# Tuning a minibinder against a DUF1643 domain-containing protein

The target is a DUF1643 domain-containing protein.

Target sequence: MHAVISPDGRYRYWLERELPWSFYVSEGVAAETTCAFIMLNPSTADATQDDPTIRRCKHFATALGASKLIVANLYAYRATNPAELRTADDPVGPENTFYLQSALDSRHVIVAWGTHAAEERVARLRAMADNKPLWCLGTTKTGAPRHPLYVPNTKELEPWGGDH

Starting binder: SKLEEALREVEEAKNEALERVKKVDVNDFDAFLALAFEHKDELMEIYHKAKSLGLSKEDLDKVLEEAMAAMKAVFGNYFARQAIYEKANQ

Here is the predicted structure of the unmutated complex.
């Protein structure tokens, strides 16, 4: 289990979890398939503790047969209430672009930030993804990708934002 | 042969894990996840034992393929039952 949290604790740029499909041989991992979730902003999960959102992400990533779950966010600022993002000095965080790009290198990328993302942040993520296929757990009426807590455990992935 | 013994151990581990996973409540993902990690650890132990006995790379690849198939069987049981449960309750 691993997380990258800023020294002052205000930002979580990265969270990862090993999943049961990971097979370690003496030369390294025999099969490694990363599944990244890109959501709105982190809540309480850290290096050793999951929250309800991370448990749902683990469920979906495990069902895909991924060996590792990666979680990154449009805003790295840690908050349980998205409204706090509007009052934070820098809700994105100074290192977040690097970690978002790293998450976009994953084998599977699922976007799931809900309805509270600013259009400019979504546009920035699309530009960073370039031609990378993106997936979602369904969309709201406005096309926003649904958060993992608001869909059934068996929800099938859908393409998000174009063909893949 | 050493290969045949390793493959028999994988098959036995698979059958035992399948009997266990059939009893897991499909609403209890934590229980499934714990079982899946235990199964993976047992399969990796079989693989590393085979390697220590001097099996060739080709034979070790066969053991690994069967170990991955054993994991797939356990995943398949849990998630197929979960999908059936979800449809029955929708």

All structures and changes in binding described here come from computation, not from measurement.

## Step 1: M71->Y

M71, on helix 3 of the binder, rests against the target's loop residues P20, W21 and F23. Owing to M71->Y, the complex is predicted to weaken greatly.

Tyrosine keeps those neighbours and even adds a hydrogen bond to the P20 backbone, so the contacts do not explain the loss. Its rigid ring may fit less easily than a flexible chain. The starting binder remains the working design.

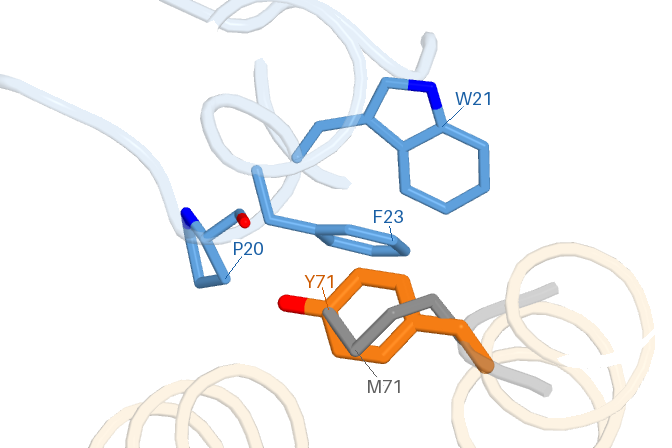
M71->Y, with the old side chain in gray, the new one in orange, and target P20, W21 and F23 in blue. These views use one predicted model apiece and draw its polar contacts as dashes; the discussion ignores those that don't recur across predictions.

## Step 2: F79->L

Binder F79, on helix 3, lies against T62 and A63 in a target helix. Once the F79->L variant is adopted, the binder is expected to hold the target far more loosely.

The variant cannot be placed reliably, so its contacts are unknown. Leucine may be too small to replace the ring's broad face. F79 stays.

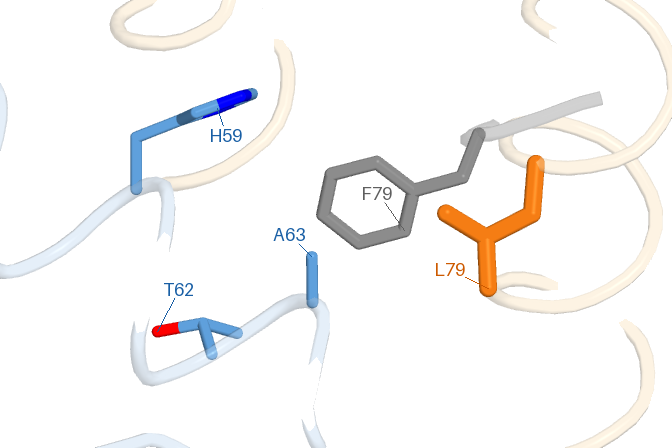
F79->L beside target H59, T62 and A63.

## Step 3: K72->F

Binder K72, also on helix 3, touches target W21. With K72->F in place, predicted binding falls sharply.

Phenylalanine touches W21 too, leaving the cause unclear. A charged, flexible side chain may suit this spot better than a hydrophobic ring. The edit is dropped.

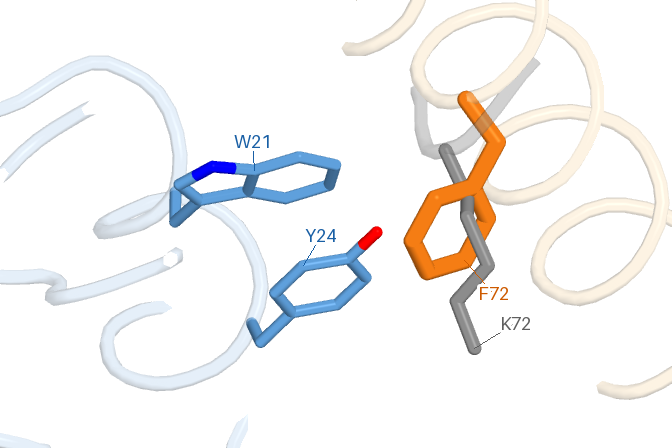
K72->F with target W21 and Y24.

## Step 4: F37->N

F37, on binder helix 2, covers target E18, L19 and P20. Against the working design, F37->N is predicted to make a much poorer binder.

Asparagine only grazes P20. The small polar group probably leaves uncovered a surface that the ring buries, and F37 is retained.

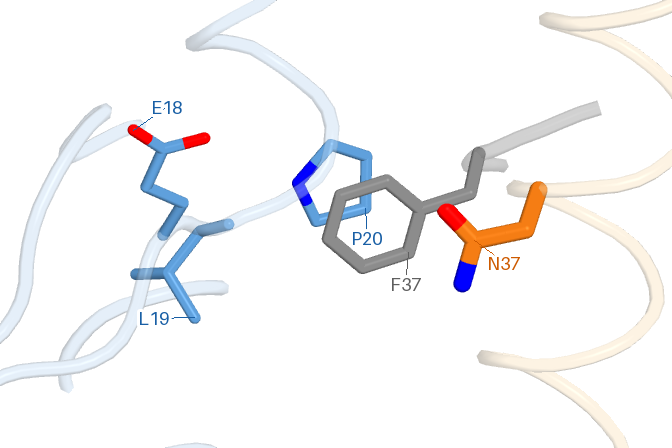
F37->N with target E18, L19 and P20.

## Step 5: K51->H + Q82->E

Binder K51, on helix 2, hydrogen-bonds to target S26. Binder Q82, on helix 3, hydrogen-bonds to target H59 and touches T154. Introduced into the working design, K51->H + Q82->E produces a loss in predicted binding.

Neither new residue holds a consistent contact, and the binder settles differently. Its F79 gains target W21, while its F29, K72 and F75 lose target T62, W21 and P20, respectively. The missing hydrogen bonds may be responsible, but the edits cannot be judged separately. Neither is kept.

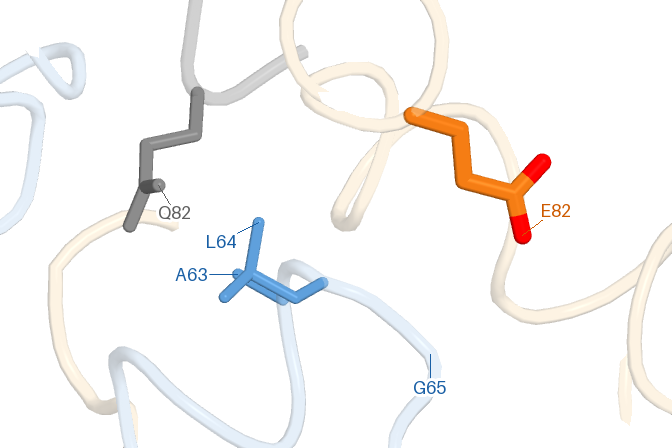
Q82->E with target A63, L64 and G65, the old binder overlaid on the new pose.

## Step 6: K40->R

Binder K40, on helix 2, forms a salt bridge with target E18 and leans on P20 and F23. The computed outcome of K40->R is strongly positive for binding.

Arginine keeps all of this and adds hydrogen bonds to the side chain and backbone of target S22. Its guanidinium group probably helps by serving E18 and the loop at once. Farther away, binder Q82 now touches target N153, and binder E86 hydrogen-bonds to it. R40 enters the working design.

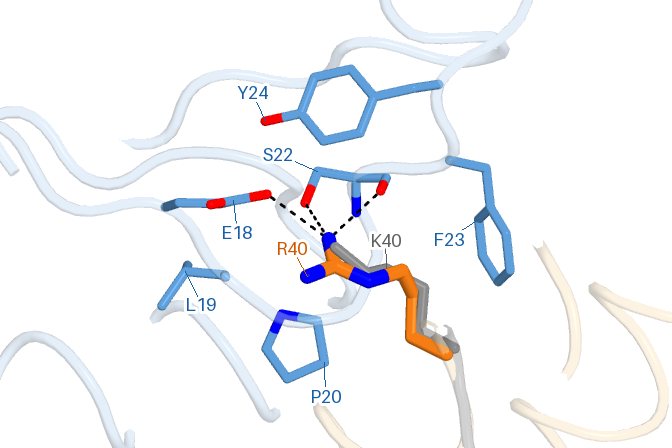
K40->R with target E18, P20, S22 and F23.

## Step 7: L33->W

Binder L33, on helix 2, sits against target P20. Owing to L33->W, the modelled complex weakens severely.

Tryptophan also reaches target L19, K58 and T62, and contacts appear elsewhere with target R55 and E27. However, binder R40 loses its bond to the target S22 backbone, and binder L43 leaves target F23. The bulky ring probably disturbs the fit along the loop, a cost that extra contacts do not repay. L33 stays.

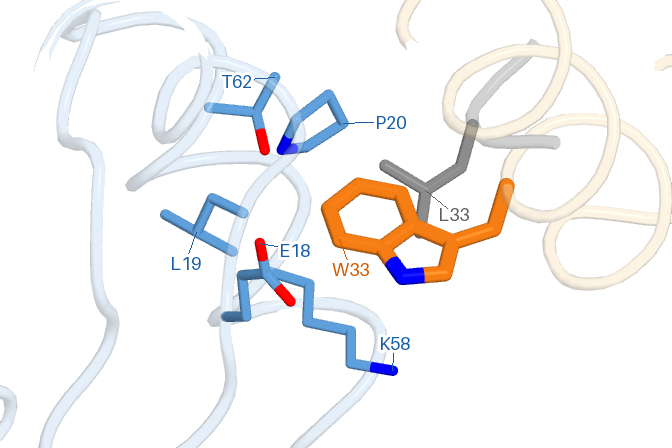
L33->W among target L19, P20, K58 and T62.

## Step 8: Y47->F + K51->R

On binder helix 2, Y47 touches target V25 and K51 hydrogen-bonds to target S26. Once it carries Y47->F + K51->R, the binder is predicted to bind more loosely.

Both interactions survive, so the contacts offer no explanation, and either conservative edit could be responsible. Both are discarded.

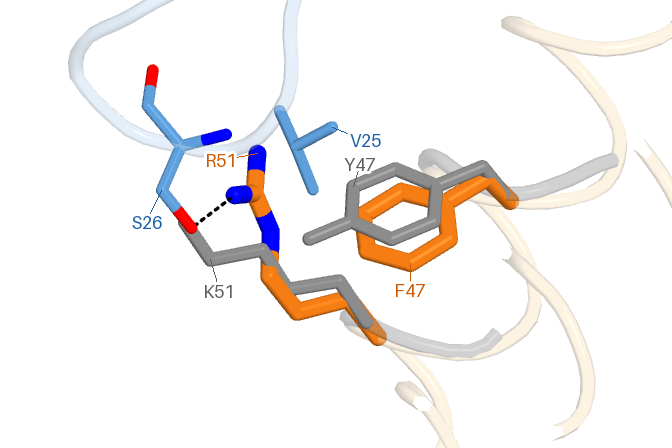
Y47->F + K51->R with target V25 and S26.

## Step 9: R40->Y + Q82->S

Binder R40 links target E18 and S22 while touching P20 and F23. Binder Q82 bonds to target H59 and touches N153. With R40->Y + Q82->S in place, computed binding falls steeply.

No dependable bound structure emerges. Tyrosine cannot form the salt bridge and serine has less reach than glutamine, so either could contribute. The working design is unchanged.

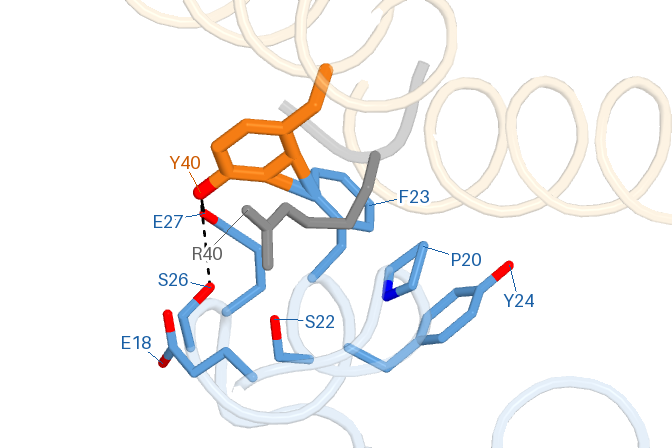
R40->Y with target E18, P20, S22 and F23.

## Step 10: M68->I

Binder M68, on helix 3, spans target W21 and F23. Against the working design, M68->I is predicted to give a poorer binder.

Isoleucine reaches only F23, and binder Q82 and E86 lose interactions with target N153. The shorter, branched side chain probably cannot bridge the two rings. M68 stays.

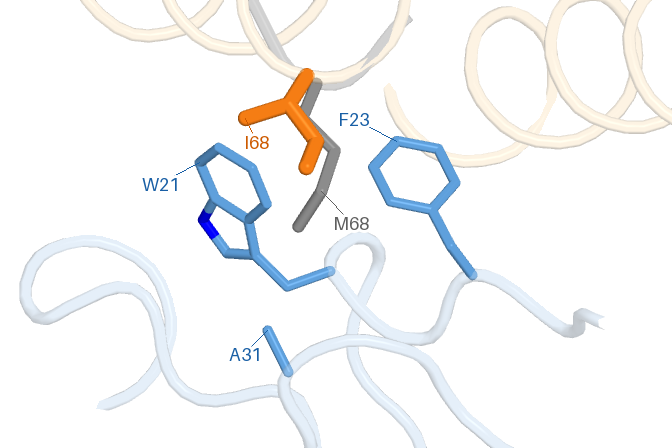
M68->I with target W21, F23 and A31.

## Step 11: L64->K + A67->E

On binder helix 3, L64 contacts target F23, V25 and A30, while A67 just brushes F23. Introducing L64->K + A67->E produces a loss in modelled binding.

The lysine turns to target E27 and V29, and the glutamate hydrogen-bonds to target Y24. Meanwhile, binder L43 loses target F23, and R40 loses its bond to the target S22 backbone. Added charge plausibly disrupts the hydrophobic cover around F23, though neither edit is isolated. The pair is set aside.

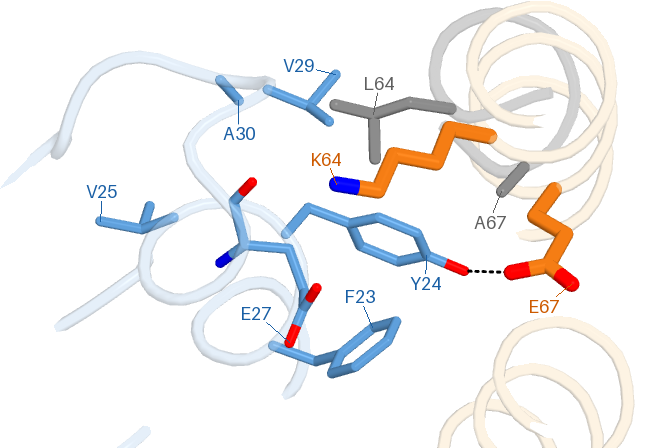
L64->K + A67->E with target F23, Y24, V25, E27, V29 and A30.

## Step 12: M44->E + M71->R

Binder M44, on helix 2, touches target F23 and Y24, and binder M71 touches target W21 and F23. Compared with the working design, the computed outcome of M44->E + M71->R is positive for binding.

Both residues keep that packing. E44 adds a hydrogen bond to the target Y24 backbone, and R71 bonds to the target backbone at P20, W21 and S22, although binder K51 lets go of target S26. Loops often leave backbone groups unpaired, and these long polar side chains probably satisfy them while still covering the rings. This step cannot divide the credit. Both edits join R40 in the working design.

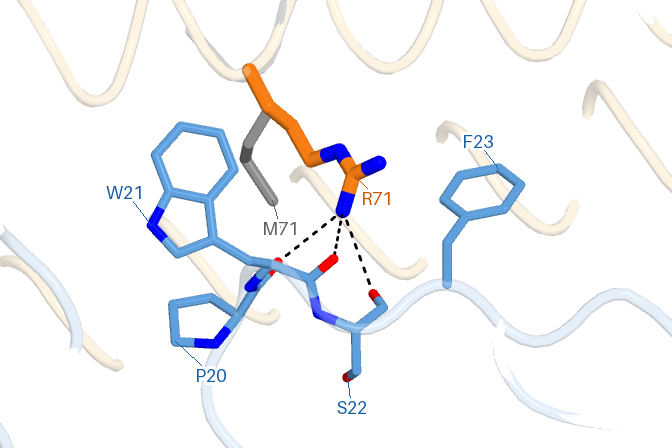
M71->R with target P20, W21, S22 and F23.

## Step 13: F29->A + E86->K

Binder F29, on helix 2, lies against target K58 and H59. Binder E86, on helix 3, hydrogen-bonds to the side chains and backbone of target N153 and T154. Owing to F29->A + E86->K, the complex is expected to weaken greatly.

Alanine retains only H59, lysine finds no lasting partner, and the binder moves, drawing its M68 and K72 off target W21. Losing the E86 bonds is a plausible cause, but the missing ring may matter too. Neither edit is kept.

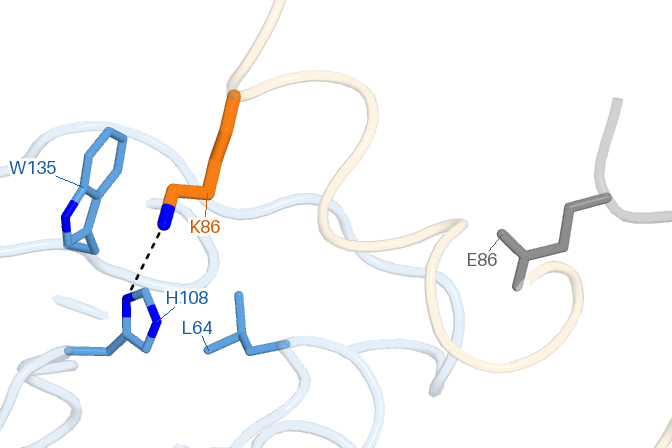
E86->K with target L64, H108 and W135, the old binder overlaid on the new pose.

## Step 14: F29->Q

Here binder F29, the neighbour of target K58 and H59, changes alone. With the F29->Q variant, the binder is predicted to hold the target about as before.

Glutamine trades that packing for a hydrogen bond to the target R55 backbone. Binder E86 gains contact with target P152 but loses a bond to N153, and binder Q82 loses its bond to target H59. The changes seem to balance, suggesting that a ring is not essential here. Without a gain, F29 stays.

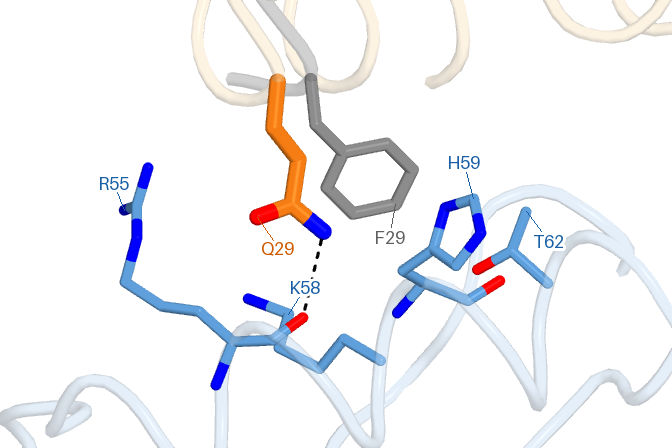
F29->Q with target R55, K58, H59 and T62.

## Step 15: L33->M

Binder L33 still rests on target P20. With L33->M in place, predicted binding stays roughly level.

Methionine makes the same contact, with some rearrangement near target N153 and T154. Together with step 7, this suggests room for a medium hydrophobic side chain but not a very large one. The working design keeps leucine.

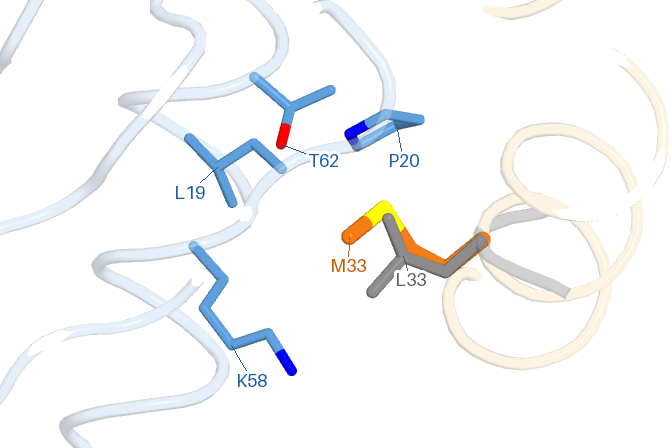
L33->M among target L19, P20, K58 and T62.

## Step 16: R71->G

Binder R71 bonds to the target backbone from P20 to S22 and lies against W21 and F23. Against the working design, R71->G is predicted to leave a far poorer binder.

Glycine only skims target W21 and Y24, and the backbone bonds vanish. This supports an important role for arginine, though glycine may also destabilize the helix. R71 stays.

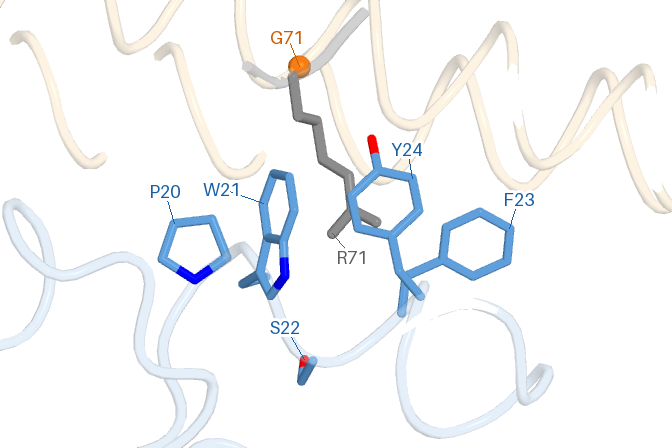
R71->G with target P20, W21, S22, F23 and Y24.

## Step 17: E44->F

Binder E44 touches target F23 and Y24 and bonds to the Y24 backbone. Introduced into the working design, E44->F produces a large loss in predicted binding.

Phenylalanine touches the same rings but cannot make the hydrogen bond. Binder R40 also loses its bond to the target S22 backbone, and binder H48 and M68 lose target V25 and W21, respectively. Since the earlier methionine lacks the Y24 bond too, the ring's bulk may add to the damage. E44 stays.

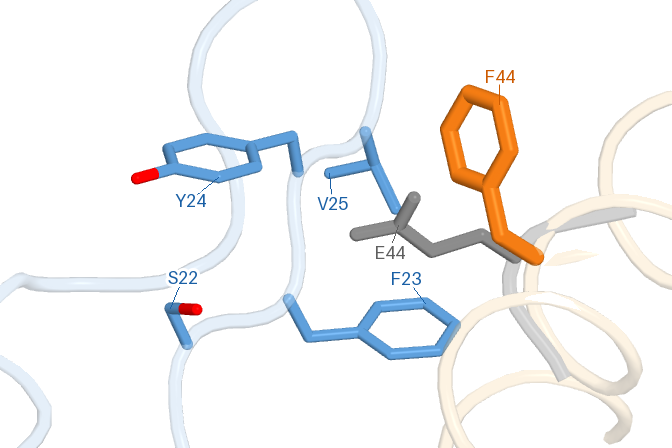
E44->F with target S22, F23, Y24 and V25.

## What this target wants from a binder

The best design of the series carries K40->R + M44->E + M71->R. It is predicted to bind far better than the start, and its interface is modelled with confidence.

Final binder: SKLEEALREVEEAKNEALERVKKVDVNDFDAFLALAFEHRDELEEIYHKAKSLGLSKEDLDKVLEEAMAARKAVFGNYFARQAIYEKANQ

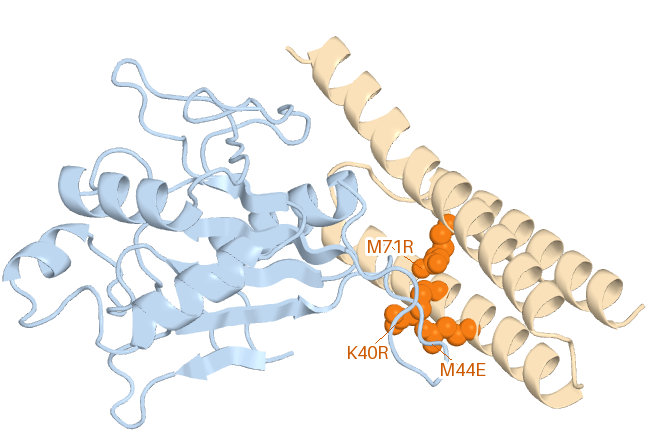
The final complex, with the target in pale blue, the binder in pale orange, and the side chains changed by K40->R + M44->E + M71->R as orange spheres.

The predictions favor a binder that surrounds the target loop from P20 to V25, covering its rings and hydrogen-bonding to its backbone. Long polar side chains do this best among those tried: arginine at binder position 40, which also pairs with target E18, and glutamate at 44 together with arginine at 71.

Around them, the predictions favor a hydrophobic surface on the binder: aromatic F37 over target E18 to P20, aromatic F79 against the target helix at T62 and A63, a flexible M68, and leucine or methionine at 33. Binder Q82 and E86 supply polar contacts to target H59, N153 and T154 and appear worth keeping, although they are changed only in paired edits. Binder position 29 accepts phenylalanine or glutamine.

The predictions disfavor tryptophan at binder position 33, aromatic rings at 44, 71 or 72, smaller side chains at 37, 71 or 79, and charges placed together at 64 and 67. Extra contacts do not improve computed binding in the variants that also disturb the grip on the target loop.